Interviewer: The target is a lumazine-binding protein from Erysipelotrichaceae: MKQFDAKIITELVDTYMQAVYNGDIETLQTIFYGDAAMYGYLNGYGVMATPQVFYDDINSKPTMKENGDDCQYVITHLQVEGNIASVCMQVEGFYGEATVIDMFHLMKIEGVWKITCKTFSQR

The starting nanobody, numbered sequentially rather than by an antibody scheme, is: QVKLEESGGGSVQAGGSLRLSCAASGHTPSNKLMGWFRQVPGKEREGVARINVSLEATWYADSVRDRFTISQDNAKNTVYLQMNSLKLEDTAIYYCTLKQFFAFLSAEPIRVWGQGTQVTVSS

Predicted structure:
């Protein structure tokens, strides 16, 4: 089961990136815990938010898909410990030019993995 | 070409239950979102419930949370919507939908809609 959990979490991260790239809120709603914490820094400014605030931000501007942005990512850390996990990733070309570091904390809730916390830095 | 086969609609008294079924035929990747929207005449379609099939992750609209349950049988490429404690306001045409993703971030998702299934709740 541990090997399957790491595979599922890797697929969840890919799903997150595909959904963000396409502005796909429907898909993001399936992978975020509804009350998840989304705290981080955008160009030096602290942000303390919820998934709904993140969805609203995505909807406020053209998607990366519409812009044709060349966005790529790499998972730099993945750790699974029973019903909890962490993932760190680096995103390049976010909305064409930004670098984002994402640190996810995940919980397996009723057999389903959800992102419960995202801590991030965008430069 | 993916097709959706819907069944299970009909009429029921308030407080009753119905179970909708939606089977996908044709080649579908495991990386897909399946679920239901519903539409009341004169209103826009609204999301009811979704499942990310490979992640086994679910989402529910607030209006149906705790009354409706979405589930899947991966061997049959089928999802089910168990609708309990039905209310008059649940009367609508329920549309099964499938959205599939391709492997790369730039790939355009493909969405397929079923023909719709009438659900009528009476007092």
């Amino acid at each position: 089961m541990k090997q399957f959990d790491a595979k599922i979490i890797t697929e969840l991260v890919d799903t997150y990136m595909q959904a963000v790239y396409n502005g796909d809120i429907e898909t993001l709603q399936t992978i975020f815990y509804g009350d998840a914490a989304m705290y981080g820094y955008l160009n030096g400014y602290g942000v303390m938010a919820t998934p709904q605030v993140f969805y609203d931000d995505i909807n406020s501007k053209p998607t990366m898909k519409e812009n044709g942005d060349d966005c790529q990512y790499v998972i730099t850390h993945l750790q699974v410990e029973g019903n909890i996990a962490s993932v760190c990733m680096q995103v390049e070309g976010f909305y064409g030019e930004a670098t984002v570091i994402d640190m996810f904390h995940l919980m397996k809730i009723e057999g389903v993995w959800k992102i419960t916390c995202k801590t991030f830095s965008q430069r | 070409q993916v097709k959706l086969e819907e069944s299970g609609g009909g009429s029921v008294q308030a407080g009753g239950s119905l179970r909708l079924s939606c089977a996908a035929s044709g080649h579908t990747p495991s990386n897909k979102l399946m679920g239901w929207f519903r539409q009341v005449p004169g209103k826009e379609r609204e999301g009811v419930a979704r499942i990310n099939v490979s992640l086994e992750a679910t989402w529910y609209a607030d209006s149906v949370r705790d009354r409706f349950t979405i589930s899947q049988d991966n061997a049959k490429n089928t999802v089910y919507l168990q609708m309990n404690s039905l209310k008059l306001e649940d009367t609508a045409i329920y549309y099964c939908t499938l959205k599939q993703f391709f492997a790369f971030l730039s790939a355009e998702p493909i969405r397929v809609w079923g023909q719709g299934t009438q659900v009528t709740v009476s007092s």

Where does it sit?

Designer: Mainly on helices. Its CDR2 loop meets target Glu11, Leu12, Thr15, Gln29 and Thr30, while CDR3 reaches target Gln18, Tyr21 and the acidic Asp24 and Glu26. All structures and binding outcomes here are computed, not measured.

Interviewer: Is binding up, down or flat after L33Y with N52L?

Designer: Sharply down, by prediction. In the start, CDR1's Leu33 rests against target Glu26, and CDR2's Asn52 grazes target Thr15, Thr27 and Thr30. The new design has no reliable placement, so crowding is only a guess, and neither substitution can be singled out.

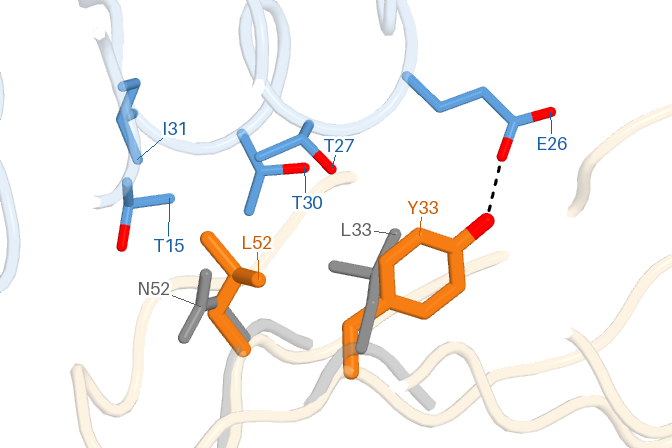
N52L and L33Y near target Thr15, Glu26, Thr27 and Thr30, with old side chains gray, new ones orange and target residues blue. These views use one predicted model apiece and draw its polar contacts as dashes; the text counts only contacts that most of the models share.

Interviewer: Is complex formation favoured or disfavoured by S54Y with A57F?

Designer: Strongly disfavoured, the model says. In CDR2, Ser54 hydrogen-bonds to target Glu11 and Ala57 lies against target Thr30. Two rings may not fit where small residues sit, but no dependable structure emerges to show it.

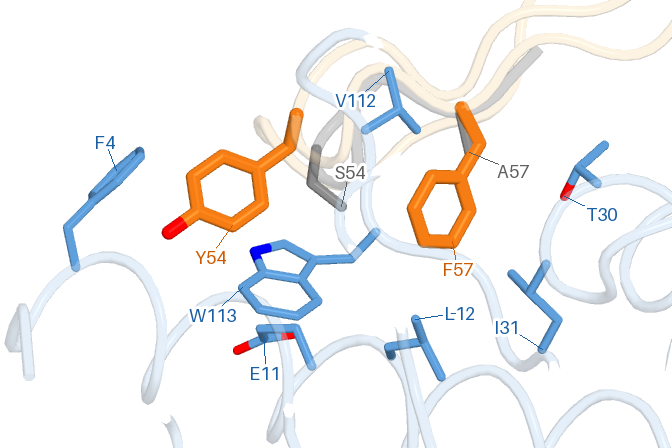
A57F and S54Y near target Glu11, Leu12, Thr30 and Val112.

Interviewer: Would a design with E56F and P109V lose grip?

Designer: No, its predicted grip is about the same. CDR2 position 56 only brushes target Val112 with either side chain. In CDR3, Pro109 has no stable partner, and valine just skims target Asn22 and Lys65. The start remains the incumbent.

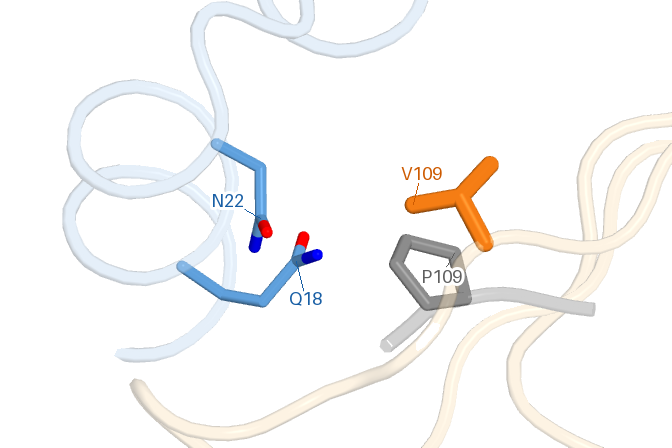
P109V near target Gln18 and Asn22.

Interviewer: Can I order L33W with F101S without worrying about losing binding?

Designer: No, predicted binding drops steeply. Leu33 leans on target Glu26, CDR3's Phe101 lightly touches target Gln18, Asp24 and Thr27, and the altered design cannot be placed with confidence. Both designs with a ring at 33 fare badly, suggesting limited room, though each carries another substitution.

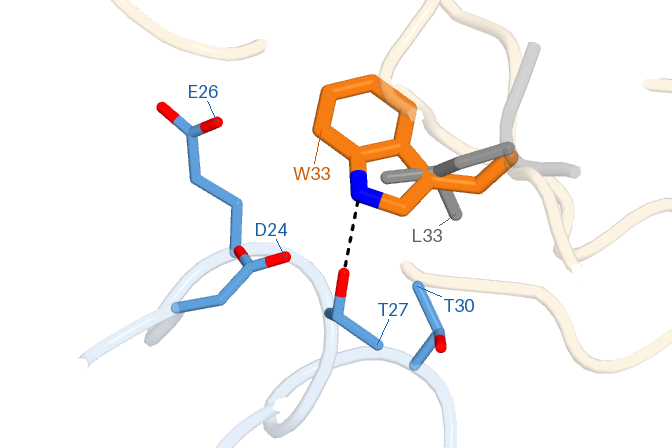
L33W near target Asp24, Glu26, Thr27 and Thr30.

Interviewer: Would you expect L55I to destabilise the complex?

Designer: Yes, it is likely destabilised. CDR2's Leu55 covers target Glu11, Leu12 and Thr15. Isoleucine loses Thr15, and the neighbouring Ser54 loses its hydrogen bond to target Glu11. Branching nearer the backbone probably suits this helix less well.

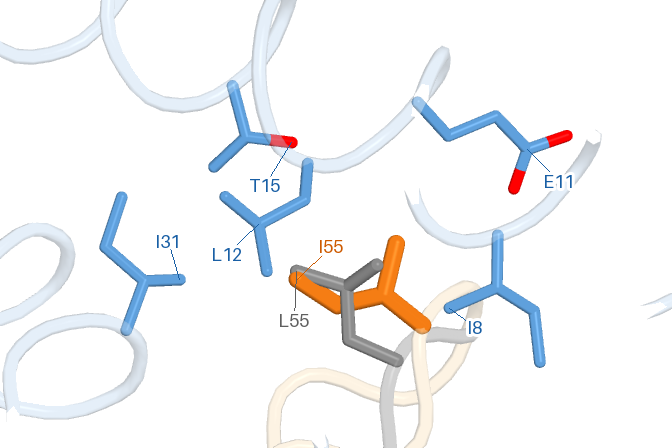
L55I near target Glu11, Leu12 and Thr15.

Interviewer: How does F104G compare with the incumbent in affinity?

Designer: It far outperforms it in the prediction. CDR3's Phe104 has no lasting contact, whereas glycine's backbone hydrogen-bonds to target Gln18. Binder Leu105 gains a backbone hydrogen bond to target Asn22 and packing on Cys71, and binder Lys99 settles against target Asp24. Glycine's flexibility may let the loop lie closer. This becomes the incumbent.

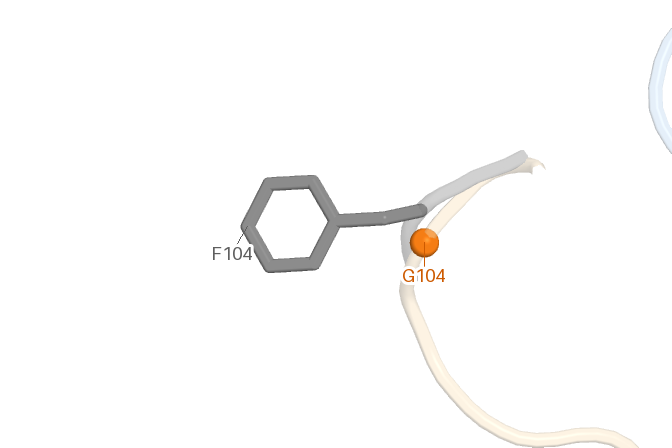
F104G, with no target residue close enough to be drawn.

Interviewer: Up, down or flat after adding S106R and P109I?

Designer: Predicted up, so both are kept. In CDR3, Ser106 touches target Tyr21 and Lys65, with a backbone hydrogen bond to the latter. Arginine keeps Tyr21 and bonds instead to target Asp69's backbone, in an acidic loop that should suit its charge. Ile109 adds packing on target Asn22, although binder Leu105 loses its Asn22 bond and Gln18 packing. The credit cannot be divided.

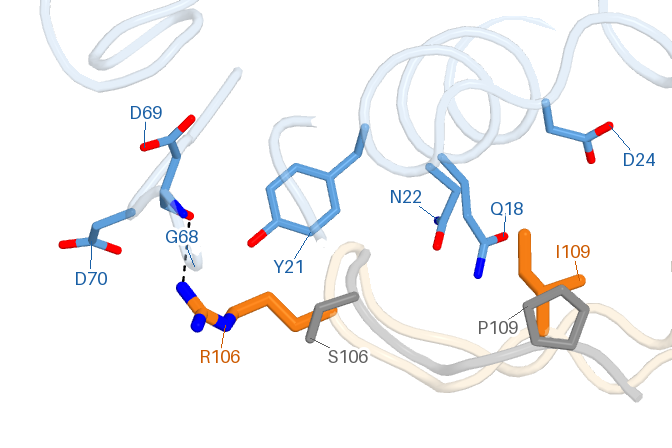
S106R and P109I near target Tyr21, Asn22, Asp69 and Asp70.

Interviewer: Do R50Q and N52R together favour complex formation?

Designer: No, they are predicted to disfavour it heavily. CDR2's Arg50 forms a salt bridge with target Glu26 and a hydrogen bond to Gln29. Neutral glutamine still bonds to Glu26 but loses both the charge pairing and Gln29. Arg52 engages target Thr15 and Thr30, while binder Leu55 and Ala57 lose those respective contacts. Despite a few gains elsewhere, lost charge or displacement could explain the result.

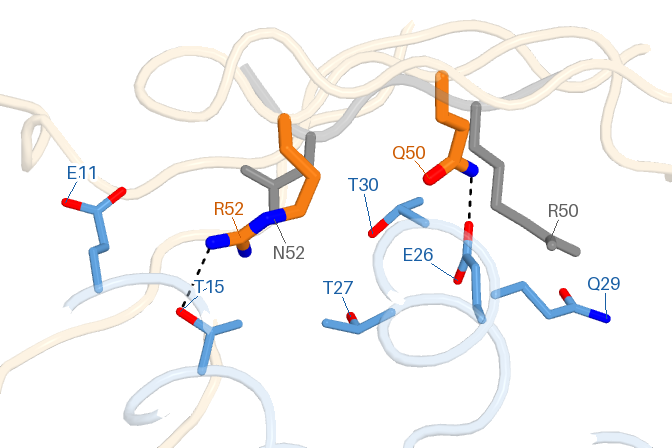
N52R and R50Q near target Thr15, Glu26, Gln29 and Thr30.

Interviewer: Would E56G loosen the grip?

Designer: No, the modelled grip holds, and the incumbent stays. Glycine grazes target Val112 just as glutamate does, so this side chain seems to contribute little.

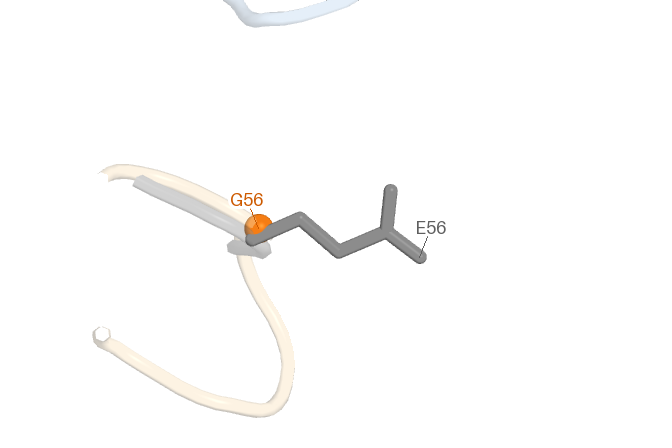
E56G, with no target residue near enough to be drawn.

Interviewer: Could I order A57G without risking binding?

Designer: Yes, predicted binding improves, and it joins the incumbent. Ala57 presses on target Thr30, while glycine only skims Thr30, Val112 and Lys114. Binder Arg50 now packs against Thr30, so removing the methyl group perhaps lets CDR2 seat better.

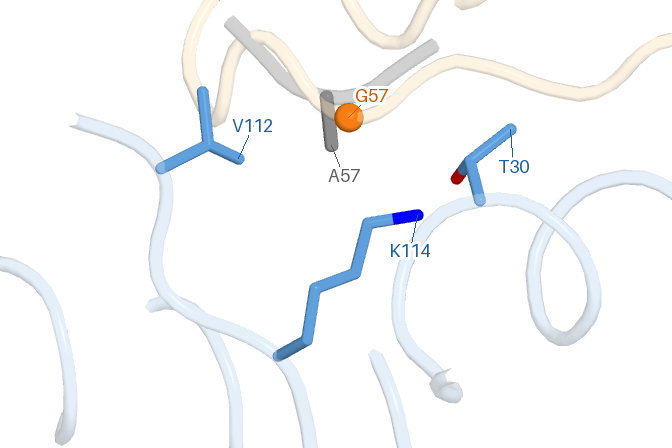
A57G near target Thr30, Val112 and Lys114.

Interviewer: Should N31P destabilise the complex?

Designer: No, computed stability is about level. CDR1's Asn31 lightly touches target Glu11, Thr15 and Gln18, and proline retains only Glu11. Binder Phe101 gains packing on target Gln18, to no clear benefit, so the substitution is left out.

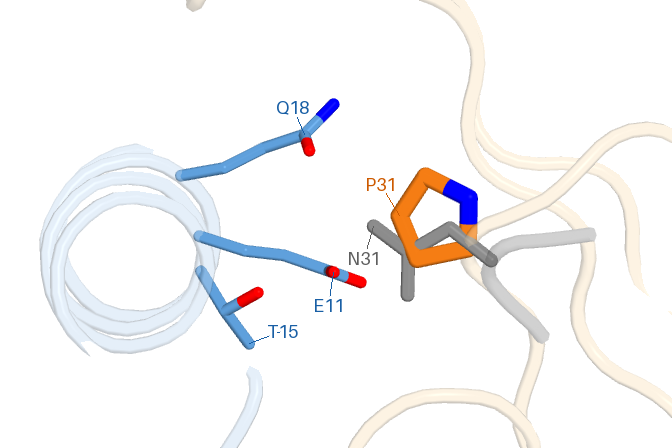
N31P near target Glu11, Thr15 and Gln18.

Interviewer: How does F101R compare with the incumbent?

Designer: It closely matches it in predicted affinity and is not adopted. Phe101 now lies against target Thr27. Arginine keeps that, adds hydrogen bonds to target Gln18 and Thr27, and pairs with Asp24. But binder Arg106 loses a salt bridge with target Asp70, which may cancel the gain, as may the cost of stripping water from a charge.

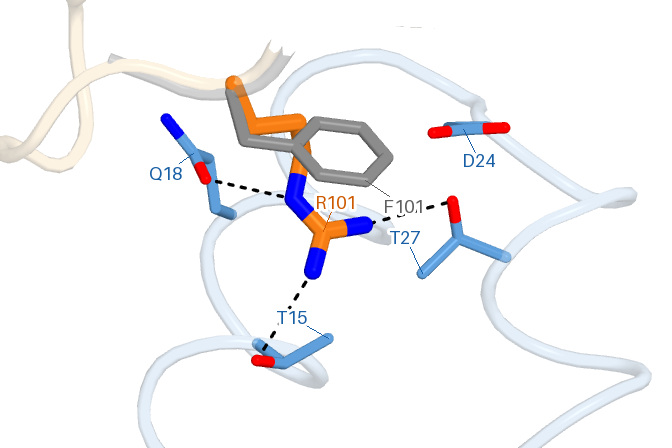
F101R near target Gln18, Asp24 and Thr27.

Interviewer: And T58S with E108L: up, down or flat?

Designer: Flat, by prediction, so neither is kept. CDR2 position 58 bonds to target Lys114 through its backbone, which serine preserves. In CDR3, leucine gives up Glu108's salt bridge with target Lys65, while binder Arg106 gains a hydrogen bond to target Tyr21. That bridge appears dispensable here.

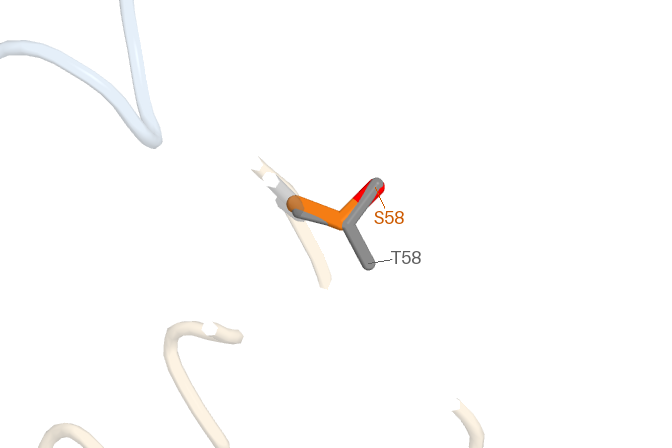
T58S, with no target residue within drawing range.

Interviewer: Is complex formation favoured or disfavoured by F101R with F102D?

Designer: Neither, in the model, so the incumbent stands. Arg101 again engages target Gln18 and Asp24, but leaves Thr27. Aspartate loses Phe102's backbone hydrogen bond to target Gln18, and binder Lys99 packs less on Asp24. New bonds from binder Asn31 to target Gln18 and binder Arg106 to target Tyr21 may compensate.

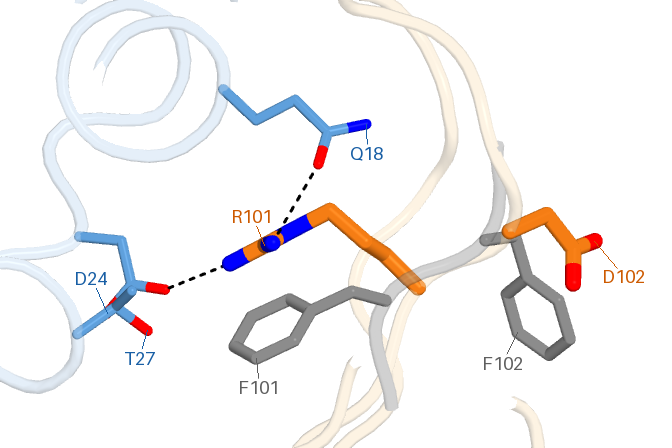
F101R and F102D near target Gln18, Asp24 and Thr27.

Interviewer: Would N31Y cost any grip?

Designer: No, the expected grip is much the same, and it is not retained. Tyrosine trades Asn31's faint contacts for packing on target Glu11, and binder Asn52 packs on target Thr30. As with proline, this position seems tolerant.

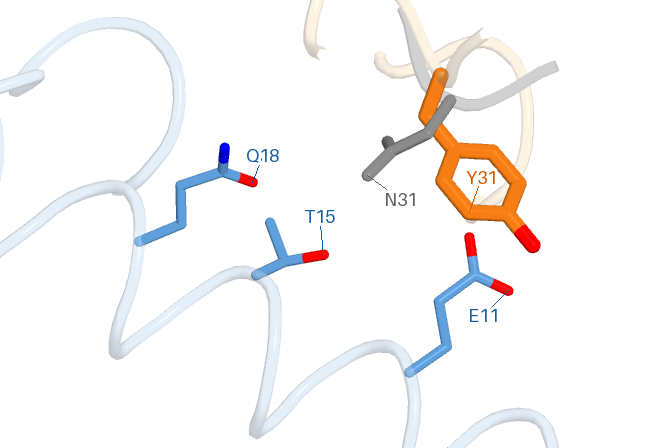
N31Y near target Glu11, Thr15 and Gln18.

Interviewer: Which design comes out best?

Designer: The one with A57G, F104G, S106R and P109I, predicted to bind far better than the start, with a confidently modelled interface: QVKLEESGGGSVQAGGSLRLSCAASGHTPSNKLMGWFRQVPGKEREGVARINVSLEGTWYADSVRDRFTISQDNAKNTVYLQMNSLKLEDTAIYYCTLKQFFAGLRAEIIRVWGQGTQVTVSS

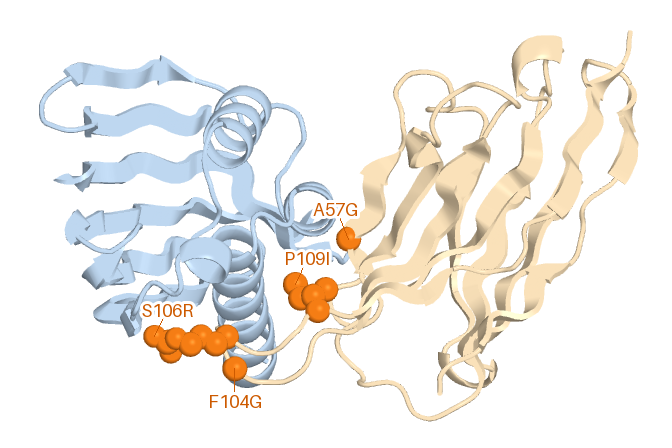
The whole final complex, with the target pale blue, the binder pale orange and side chains that differ from the start as orange spheres.

Interviewer: What does this target want from a binder?

Designer: The predictions favour positive charge at its acidic patch, where binder Arg50, Lys99 and Arg111 meet target Glu26, and Lys99 also pairs with Asp24. They favour leucine at binder 55, against target Glu11, Leu12 and Thr15, with Ser54 bonding alongside. Binder Leu105 supplies hydrophobic packing on target Met17, Gln18, Tyr21, Cys71 and Tyr73. Glycine is preferred at binder 104 and 57, apparently letting the loops settle, and Arg106 with Ile109 helps as a pair, reaching target Asp70 and Asn22.

They argue against isoleucine at 55 and, on evidence from paired substitutions only, against rings at 33, 54 or 57, larger residues at 52, and losing Arg50. The substitutions tried at 31, 56 and 101 bring no predicted gain, even when they add contacts.